Substitutions in an antibody Fv against a bacterial acylphosphatase-like domain-containing protein

The starting design was an antibody Fv directed at an acylphosphatase-like domain-containing protein from bacteria. Every structure and binding outcome described here was computed, and none was measured.

Target sequence: MHKCLIITFSVLSQDDFLRGFIQKNAAKFGLEGTAQFIEDGLVKIHACGAKDEVDNFLDLLHKSAAEKGLEDIEIEPFMKDRDFRGIFRVIGEE

Starting design: VH: EVQLQQSGPELEKPGASVKISCKASGYTFTVNIFNWVKQSNGKSLEWIGNIRLLTDKISYNQKFKGRATLTVDKSSSTAYMQLKSLTSEDSAVYYCARSLSYKTAFAYWGQGTTLTVSS VL: DIQMTQSPASLSASVGETVTITCRASKNVSIFLAWYQQKQGKSPQLLVYNADDLAEGVPSRFSGSGSGTQFSLKINSLQPEDFGSYYCQHSLEVPLTFGGGTKLEIK

The two are predicted to dock like this:
Amino acid sequence: MHKCLIITFSVLSQDDFLRGFIQKNAAKFGLEGTAQFIEDGLVKIHACGAKDEVDNFLDLLHKSAAEKGLEDIEIEPFMKDRDFRGIFRVIGEE
Amino acid sequence: EVQLQQSGPELEKPGASVKISCKASGYTFTVNIFNWVKQSNGKSLEWIGNIRLLTDKISYNQKFKGRATLTVDKSSSTAYMQLKSLTSEDSAVYYCARSLSYKTAFAYWGQGTTLTVSS
Amino acid sequence: DIQMTQSPASLSASVGETVTITCRASKNVSIFLAWYQQKQGKSPQLLVYNADDLAEGVPSRFSGSGSGTQFSLKINSLQPEDFGSYYCQHSLEVPLTFGGGTKLEIK
Repeated sequence: MHKCLIITFSVLSQDDFLRGFIQKNAAKFGLEGTAQFIEDGLVKIHACGAKDEVDNFLDLLHKSAAEKGLEDIEIEPFMKDRDFRGIFRVIGEE
Repeated sequence: EVQLQQSGPELEKPGASVKISCKASGYTFTVNIFNWVKQSNGKSLEWIGNIRLLTDKISYNQKFKGRATLTVDKSSSTAYMQLKSLTSEDSAVYYCARSLSYKTAFAYWGQGTTLTVSS
Repeated sequence: DIQMTQSPASLSASVGETVTITCRASKNVSIFLAWYQQKQGKSPQLLVYNADDLAEGVPSRFSGSGSGTQFSLKINSLQPEDFGSYYCQHSLEVPLTFGGGTKLEIK
């Protein structure tokens, strides 16, 4: 089963380690989509993949919250209407 | 453990307003969304709206937009739902409900607040 | 708004029987479908989320299935504590909407 989630959270620091952490693990779970680092310390992730792999990624974020400075996590479902081309990208603030 | 404690029963006249509270307690690290649900006649469930604490986004069911107002006091972890211009059709049990960060379903529910609007 | 059509509206069954409740969405809701149980005089309680994932503490005799527009809740080997009302709910987009409910009565 396949699902798509928008995952939003705040961070104290938007450093290269956090960007690499997100990209590596999203790719590891076979997810496609984007991570956007936006103003006010918010990170917005559009992630699509197999239900269990999306949930594995969410579980990883949840377990890593204190270590990575993640404070609050919100999710929002969406229907895939974008072409992510089977890849996951971390992009800059837009 | 997360708990939602709602304010007590309300008895109002048509045309009045009511404000129901929902205090969250326990570990709240993963909880950012308060939802409100109306149950009529002990059966029909209707979503009223929600407030998202991380992004401060408020969403309303169009049926209640303009009459319902959702607010939150983050310092006390208390959400409020105000309903104005009451009619007898507003007599119902009102629930607050909360989702876990990685579920879209309502994992935690308040005990309910009974509103009676007498004509 | 996405309409959730739930059937049957009421159901009588004996302890030990297996029952199935269905829910149809007017629009594809992917897997964003939940099931709740409500016992008389109590708040709803989550049984299933993501169409087929059991909530913590829910007995394995409950199972959810489906995706898109058609969903089912199955209760194997009914127990006396299973009587009450059951509701489906989509969470794809606002407004979130519930099915009309199914009242399960034990014979």

H: and L: mark the binder's heavy and light chains, and unprefixed residues belong to the target. Numbering is sequential along each chain and follows no antibody scheme.

The heavy chain lay along the target's E71–P77 strand. H:N32 met D72, H:R52 hydrogen-bonded to the I75 backbone, and the backbones of H:L53 and H:L54 bonded to E74. CDR-H3 spanned this strand and the neighbouring helix, reaching L58 and H62. The light chain covered M1, K3, L5, P77 and M79, with L:D52 and L:D53 forming salt bridges to K51. The best design so far served as the parent sequence for each new one.

1. L:S91→W + L:L92→D was a large predicted loss for binding. In CDR-L3, L:S91 had grazed P77 and L:L92 had rested against M79. The variant could not be placed reliably on the target. Tryptophan may have been too bulky, or aspartate a poor partner for methionine.

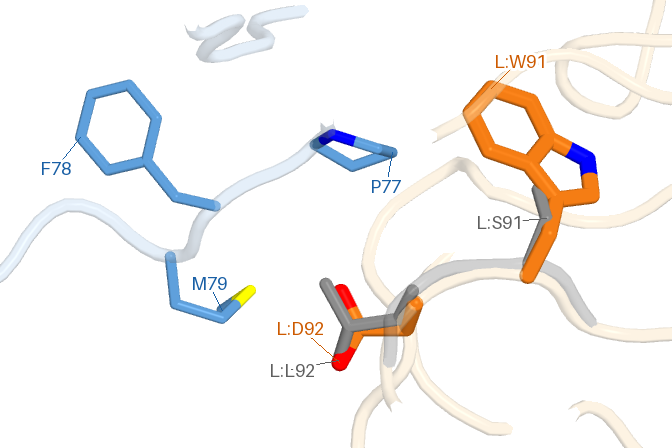
L:S91→W + L:L92→D overlaid on the parent's pose near P77, F78 and M79, with old side chains gray, new ones orange and target residues blue. The close-ups each come from a single predicted structure, whose polar contacts are dashed; the description keeps to bonds found in a majority of the models.

2. Swapping in H:R52→I + H:S101→E left an about equally good binder in the prediction. Isoleucine only brushed E74 and lacked arginine's bond to the I75 backbone. Glutamate gave up serine's hydrogen bond to H62 and hardly reached I75. H:L53 also lost its bond to E74, and H:L54 left T8 and F9. The contacts did not explain why these losses cost so little. The parent sequence was kept.

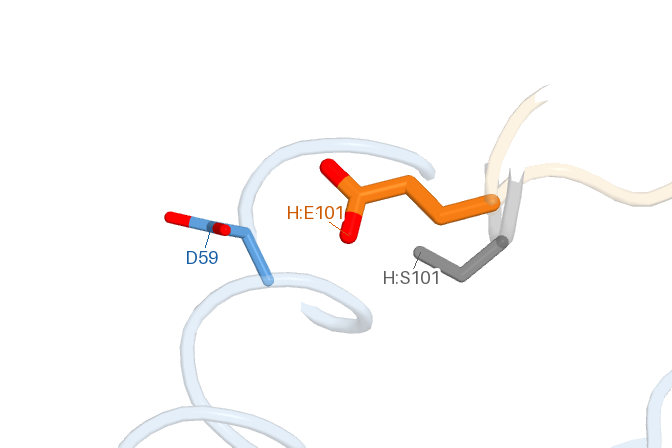
H:S101→E near D59, with the old binder overlaid on the new pose.

3. With H:Y102→K + L:F32→Y, predicted binding worsened sharply. H:Y102 had leaned on L58 in the helix, while L:F32 had covered K3, L5 and P77. No dependable binding mode emerged, so the cost of exchanging a ring for a charged chain could not be separated from that of adding a hydroxyl.

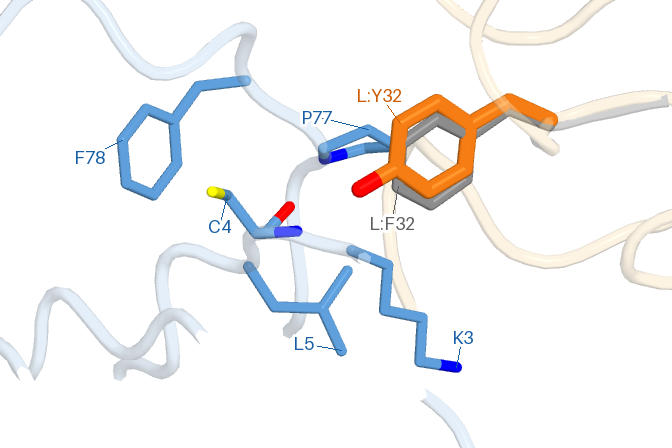
L:F32→Y overlaid on the parent's pose among K3, C4, L5, P77 and F78.

4. Computed binding by the H:F29→M + H:N32→S variant trailed far behind that of the parent sequence. In CDR-H1, H:F29 had made no consistent target contact, and H:N32 had sat against D72. The variant's placement was uncertain. Serine may have been too short for D72, or losing the phenyl ring may have reshaped the loop.

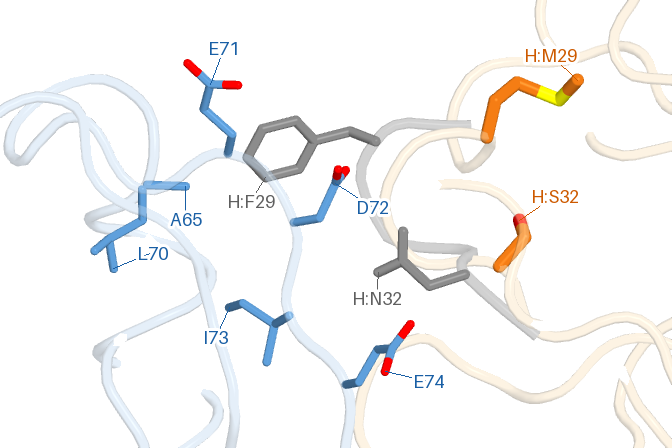
H:F29→M + H:N32→S overlaid on the parent's pose beside A65 and L70–E74.

5. L:D52→Y + L:D53→A rendered the binder much less potent at binding, according to the model. Both CDR-L2 aspartates had paired with K51, and L:D52 had also touched M1. The variant found no convincing position. Losing the negative charge facing K51 probably outweighed any relief of repulsion between L:D53 and D55.

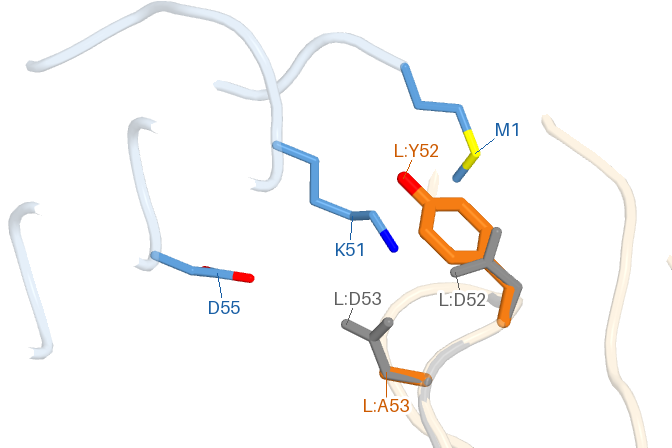
L:D52→Y + L:D53→A overlaid on the parent's pose near M1, K51 and D55.

6. L:N28→S + L:F32→L was a heavy loss for modelled binding, and the resulting complex was unreliable. L:N28 had only skimmed M79, whereas L:F32 had spread across K3, L5 and P77. The loss of that flat aromatic surface seemed the likelier cause, though it was not tested alone.

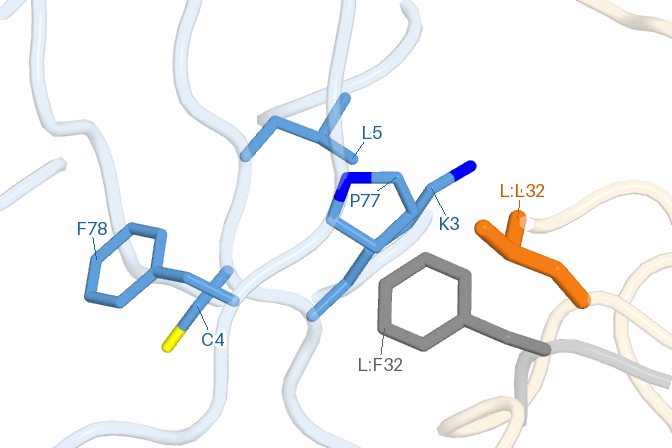
L:F32→L among K3, C4, L5, P77 and F78.

7. Swapping in L:I31→R + L:D53→R left a far weaker predicted binder. L:I31 had nestled among M1, K3 and K51, and L:D53 had paired with K51. The variant had no well-defined pose. Placing arginines beside these lysines plausibly turned attraction into repulsion.

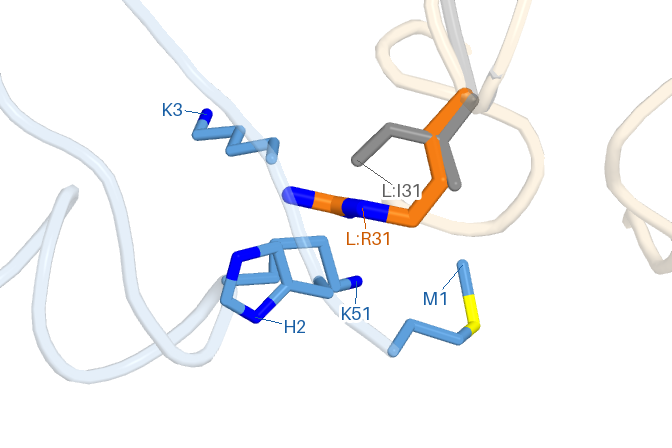
L:I31→R overlaid on the parent's pose near M1, H2, K3 and K51.

8. Expected binding with H:F29→L + L:D52→R fell steeply. H:F29 had no stable contact to lose, but L:D52 had touched M1 and bridged to K51. The model could not settle on a complex. Charge reversal beside K51 was a likely cause, although H:F29 may also have supported its loop.

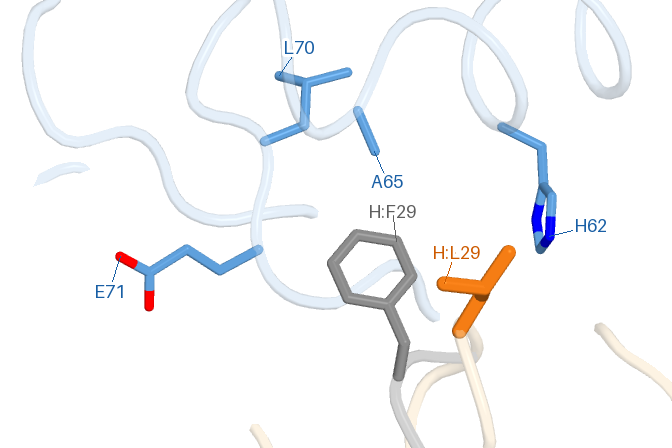
H:F29→L overlaid on the parent's pose near H62, A65, L70 and E71.

9. Predicted binding by the H:T55→G + L:L92→Y variant fell well short of the parent's. H:T55 had lightly touched T8 and E74, and L:L92 had lain against M79. No trustworthy pose remained. Glycine may have loosened CDR-H2, or tyrosine may have fitted poorly beside M79.

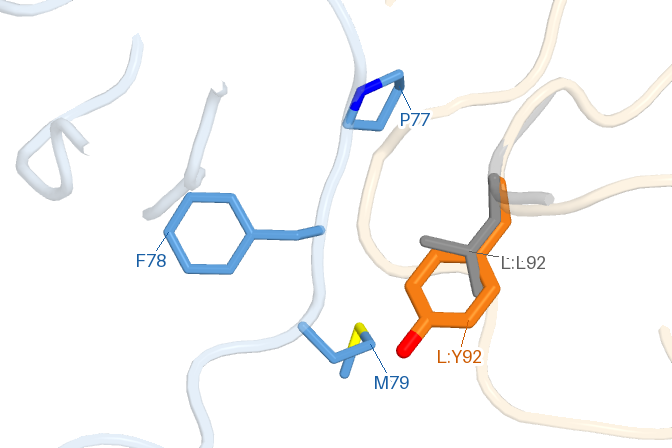
L:L92→Y overlaid on the parent's pose near P77, F78 and M79.

10. H:S101→Y + L:F32→Y made the binder more potent at binding in the model. Where serine had bonded only to H62, H:Y101 lay along L58, D59 and H62 and hydrogen-bonded to D59. L:Y32 kept K3 and P77, gave up L5 and gained a hydrogen bond to the C4 backbone. H:R52 also formed a salt bridge with E76. Either tyrosine could have helped, and the tolerance of L:Y32 here pointed to H:Y102→K as the problem in design 3. This became the parent sequence.

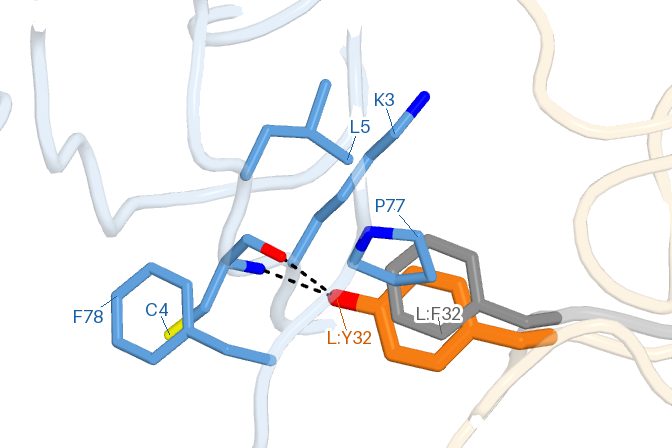
L:F32→Y among K3, C4, L5, P77 and F78.

11. H:R52→H + L:I31→Q was a major predicted loss for binding. H:R52 had lain against E74 and paired with E76, while L:I31 had supplied a nonpolar surface to M1, K3 and K51. The variant's position was unresolved. Histidine is shorter than arginine and mostly uncharged, and glutamine is polar, so either could have disturbed the fit.

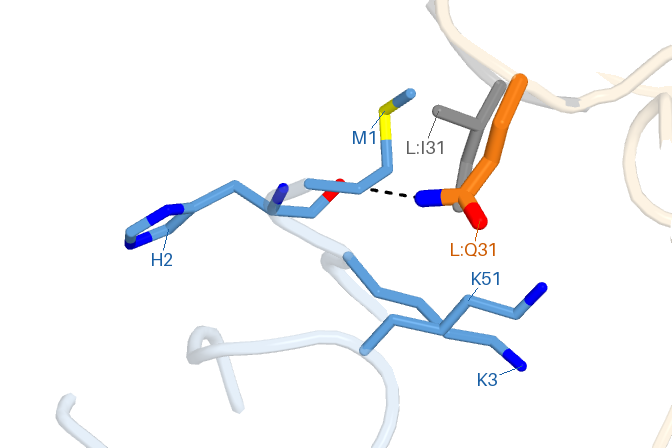
L:I31→Q near M1, H2, K3 and K51.

12. Swapping in H:R52→V + H:L53→N left a weaker binder by prediction. Valine still touched E74 but could not pair with E76, and H:N53 lost leucine's backbone bond to E74. H:L54 shifted from T8 and F9 to D72, H:F29 left A65, and H:Y102 picked up D55. CDR-H2 appeared to have slipped, although similar losses in design 2 had cost little.

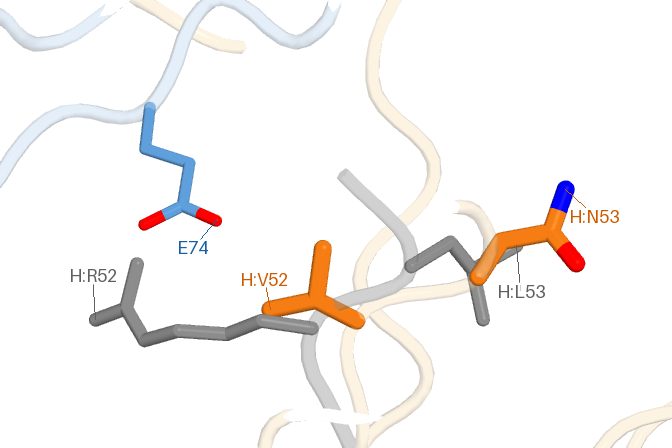
H:R52→V + H:L53→N beside E74, with the old binder overlaid on the new pose.

13. With H:K57→R + H:T104→V, computed binding improved. H:K57 had made no lasting contact, but arginine, with its broad charged tip, formed a salt bridge to E76. Valine kept threonine's contact with P77 and dropped that with I75, presenting a wholly nonpolar side chain to the proline. The H:Y102 backbone also gained a bond to K3. Both substitutions were carried forward, their separate effects unknown.

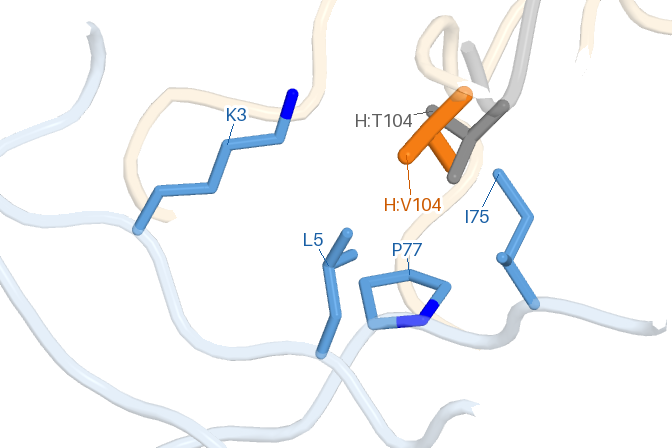
H:T104→V near K3, L5, I75 and P77.

14. Modelled binding by the H:Y101→N + L:I31→L variant trailed that of the parent sequence. Asparagine only grazed L58, H62 and I75, losing tyrosine's broad helix contact and its bond to D59. Leucine kept K3 and K51 and added M1. The backbone bond between H:N32 and I73 also disappeared. The weakened hold on the helix seemed the likelier cause.

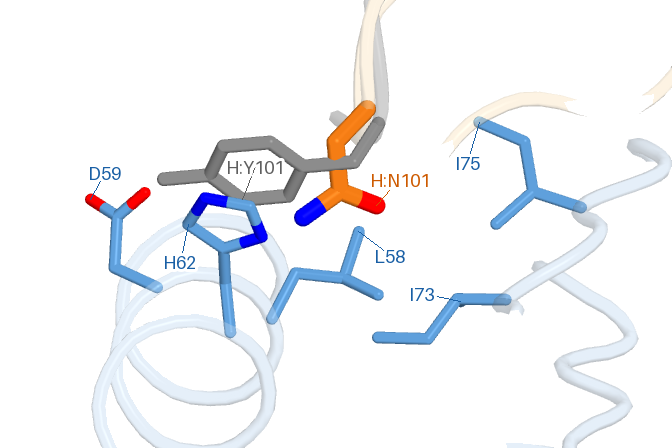
H:Y101→N near L58, D59, H62, I73 and I75.

15. H:N32→H + L:Y32→W rendered the binder less potent in predicted binding. Asparagine had bonded to D72 and, backbone to backbone, to I73, whereas histidine only skimmed the strand. Tryptophan covered K3, L5 and P77 but lacked tyrosine's bond to C4. H:R52 regained the I75 backbone, but the H:I33–E74, H:Y102–K3 and L:D53–K51 contacts were lost. The larger side chains apparently did not make up for the missing hydrogen bonds.

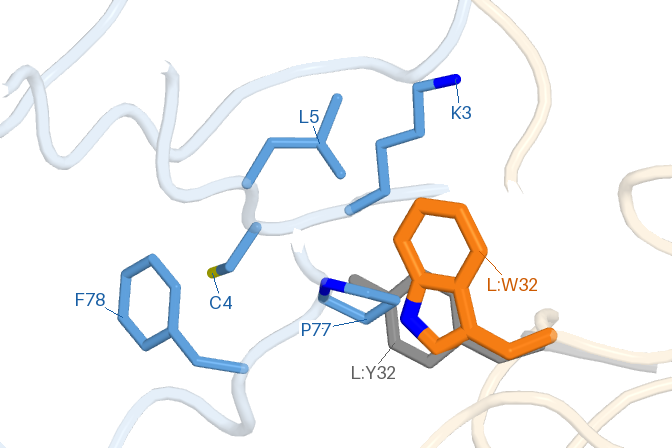
L:Y32→W among K3, C4, L5, P77 and F78.

16. H:S99→L + H:Y101→K was a predicted gain for binding. Serine had made no regular contact, while leucine reached the hydrophobic I75. Lysine gave up L58, kept H62 and replaced tyrosine's hydrogen bond to D59 with a salt bridge, a natural match for this acidic helix. H:Y102 extended to D59 and H:R52 bonded to the I75 backbone, though L:D53 lost some close contact with K51. The pair entered the parent sequence together.

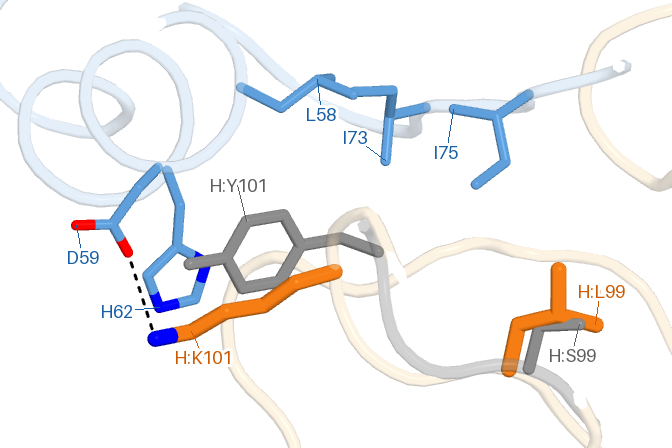
H:S99→L + H:Y101→K near L58, D59, H62, I73 and I75.

17. Swapping in H:T30→Y + L:I31→A left a much weaker modelled binder. Tyrosine, like threonine, scarcely reached I73. Alanine kept M1 but lost K3 and K51, probably being too short to meet the lysines' hydrocarbon stems. The H:I33 and H:L53 contacts with E74 and the H:Y102 bond to K3 also vanished, suggesting a wider shift.

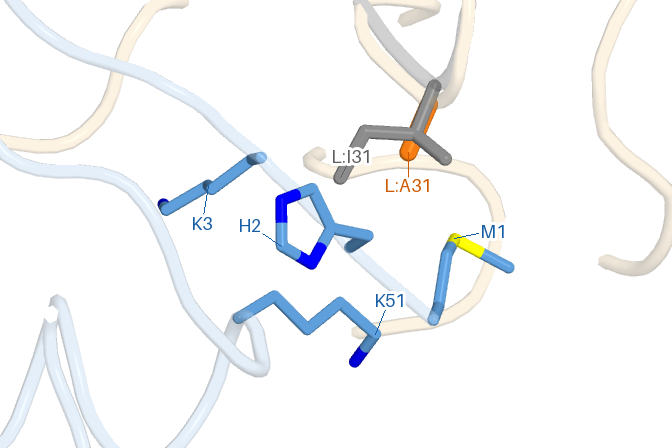
L:I31→A near M1, H2, K3 and K51.

18. Predicted binding with H:Y102→R + L:L92→M worsened. Arginine kept tyrosine's contacts with K3, D55, L58 and D59 and added a salt bridge to D59, but H:K101 lost its own, so the two may have competed. Methionine spread from M79 to P77 and F78, while L:S30 left M79. The backbone bond between H:N32 and I73 was lost as well. The new contacts thus seemed to come at the expense of existing ones.

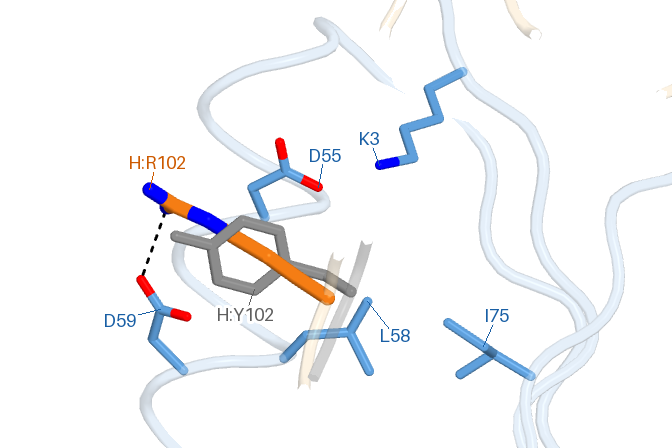
H:Y102→R near K3, D55, L58, D59 and I75.

The best design overall was design 16, carrying H:K57→R + H:S99→L + H:S101→K + H:T104→V + L:F32→Y. Its interface was modelled with confidence, and its predicted binding far surpassed that of the starting design.

Final design: VH: EVQLQQSGPELEKPGASVKISCKASGYTFTVNIFNWVKQSNGKSLEWIGNIRLLTDRISYNQKFKGRATLTVDKSSSTAYMQLKSLTSEDSAVYYCARLLKYKVAFAYWGQGTTLTVSS VL: DIQMTQSPASLSASVGETVTITCRASKNVSIYLAWYQQKQGKSPQLLVYNADDLAEGVPSRFSGSGSGTQFSLKINSLQPEDFGSYYCQHSLEVPLTFGGGTKLEIK

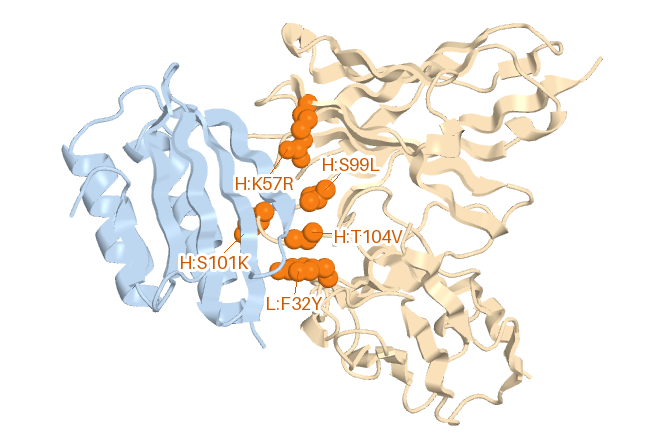
The final complex, with the target pale blue, the binder pale orange and side chains that differ from the start as orange spheres.

Because substitutions came in pairs, preferences at single positions remained inferences. Along the target's E71–P77 strand, the predictions favored hydrogen bonds from H:N32 to D72 and I73, and from H:L53, H:L54 and H:T55 to E74. They also favored H:R57 opposite E76 and nonpolar H:L99 and H:V104 against I75 and P77. H:F29, which came to lie against H62, A65 and L70–I73, was best left aromatic.

At the helix, they favored a long side chain at H:101 able to bond to D59, such as lysine or tyrosine, with H:Y102 alongside. On the light chain, they favored hydrophobic L:I31 against K3 and K51, L:Y32 with its bond to the C4 backbone, acidic L:D52 and L:D53 facing K51, and L:L92 against M79. They disfavored designs with positive charge beside K51, a basic residue at H:102, a small or polar residue at L:31, or a replacement for H:N32.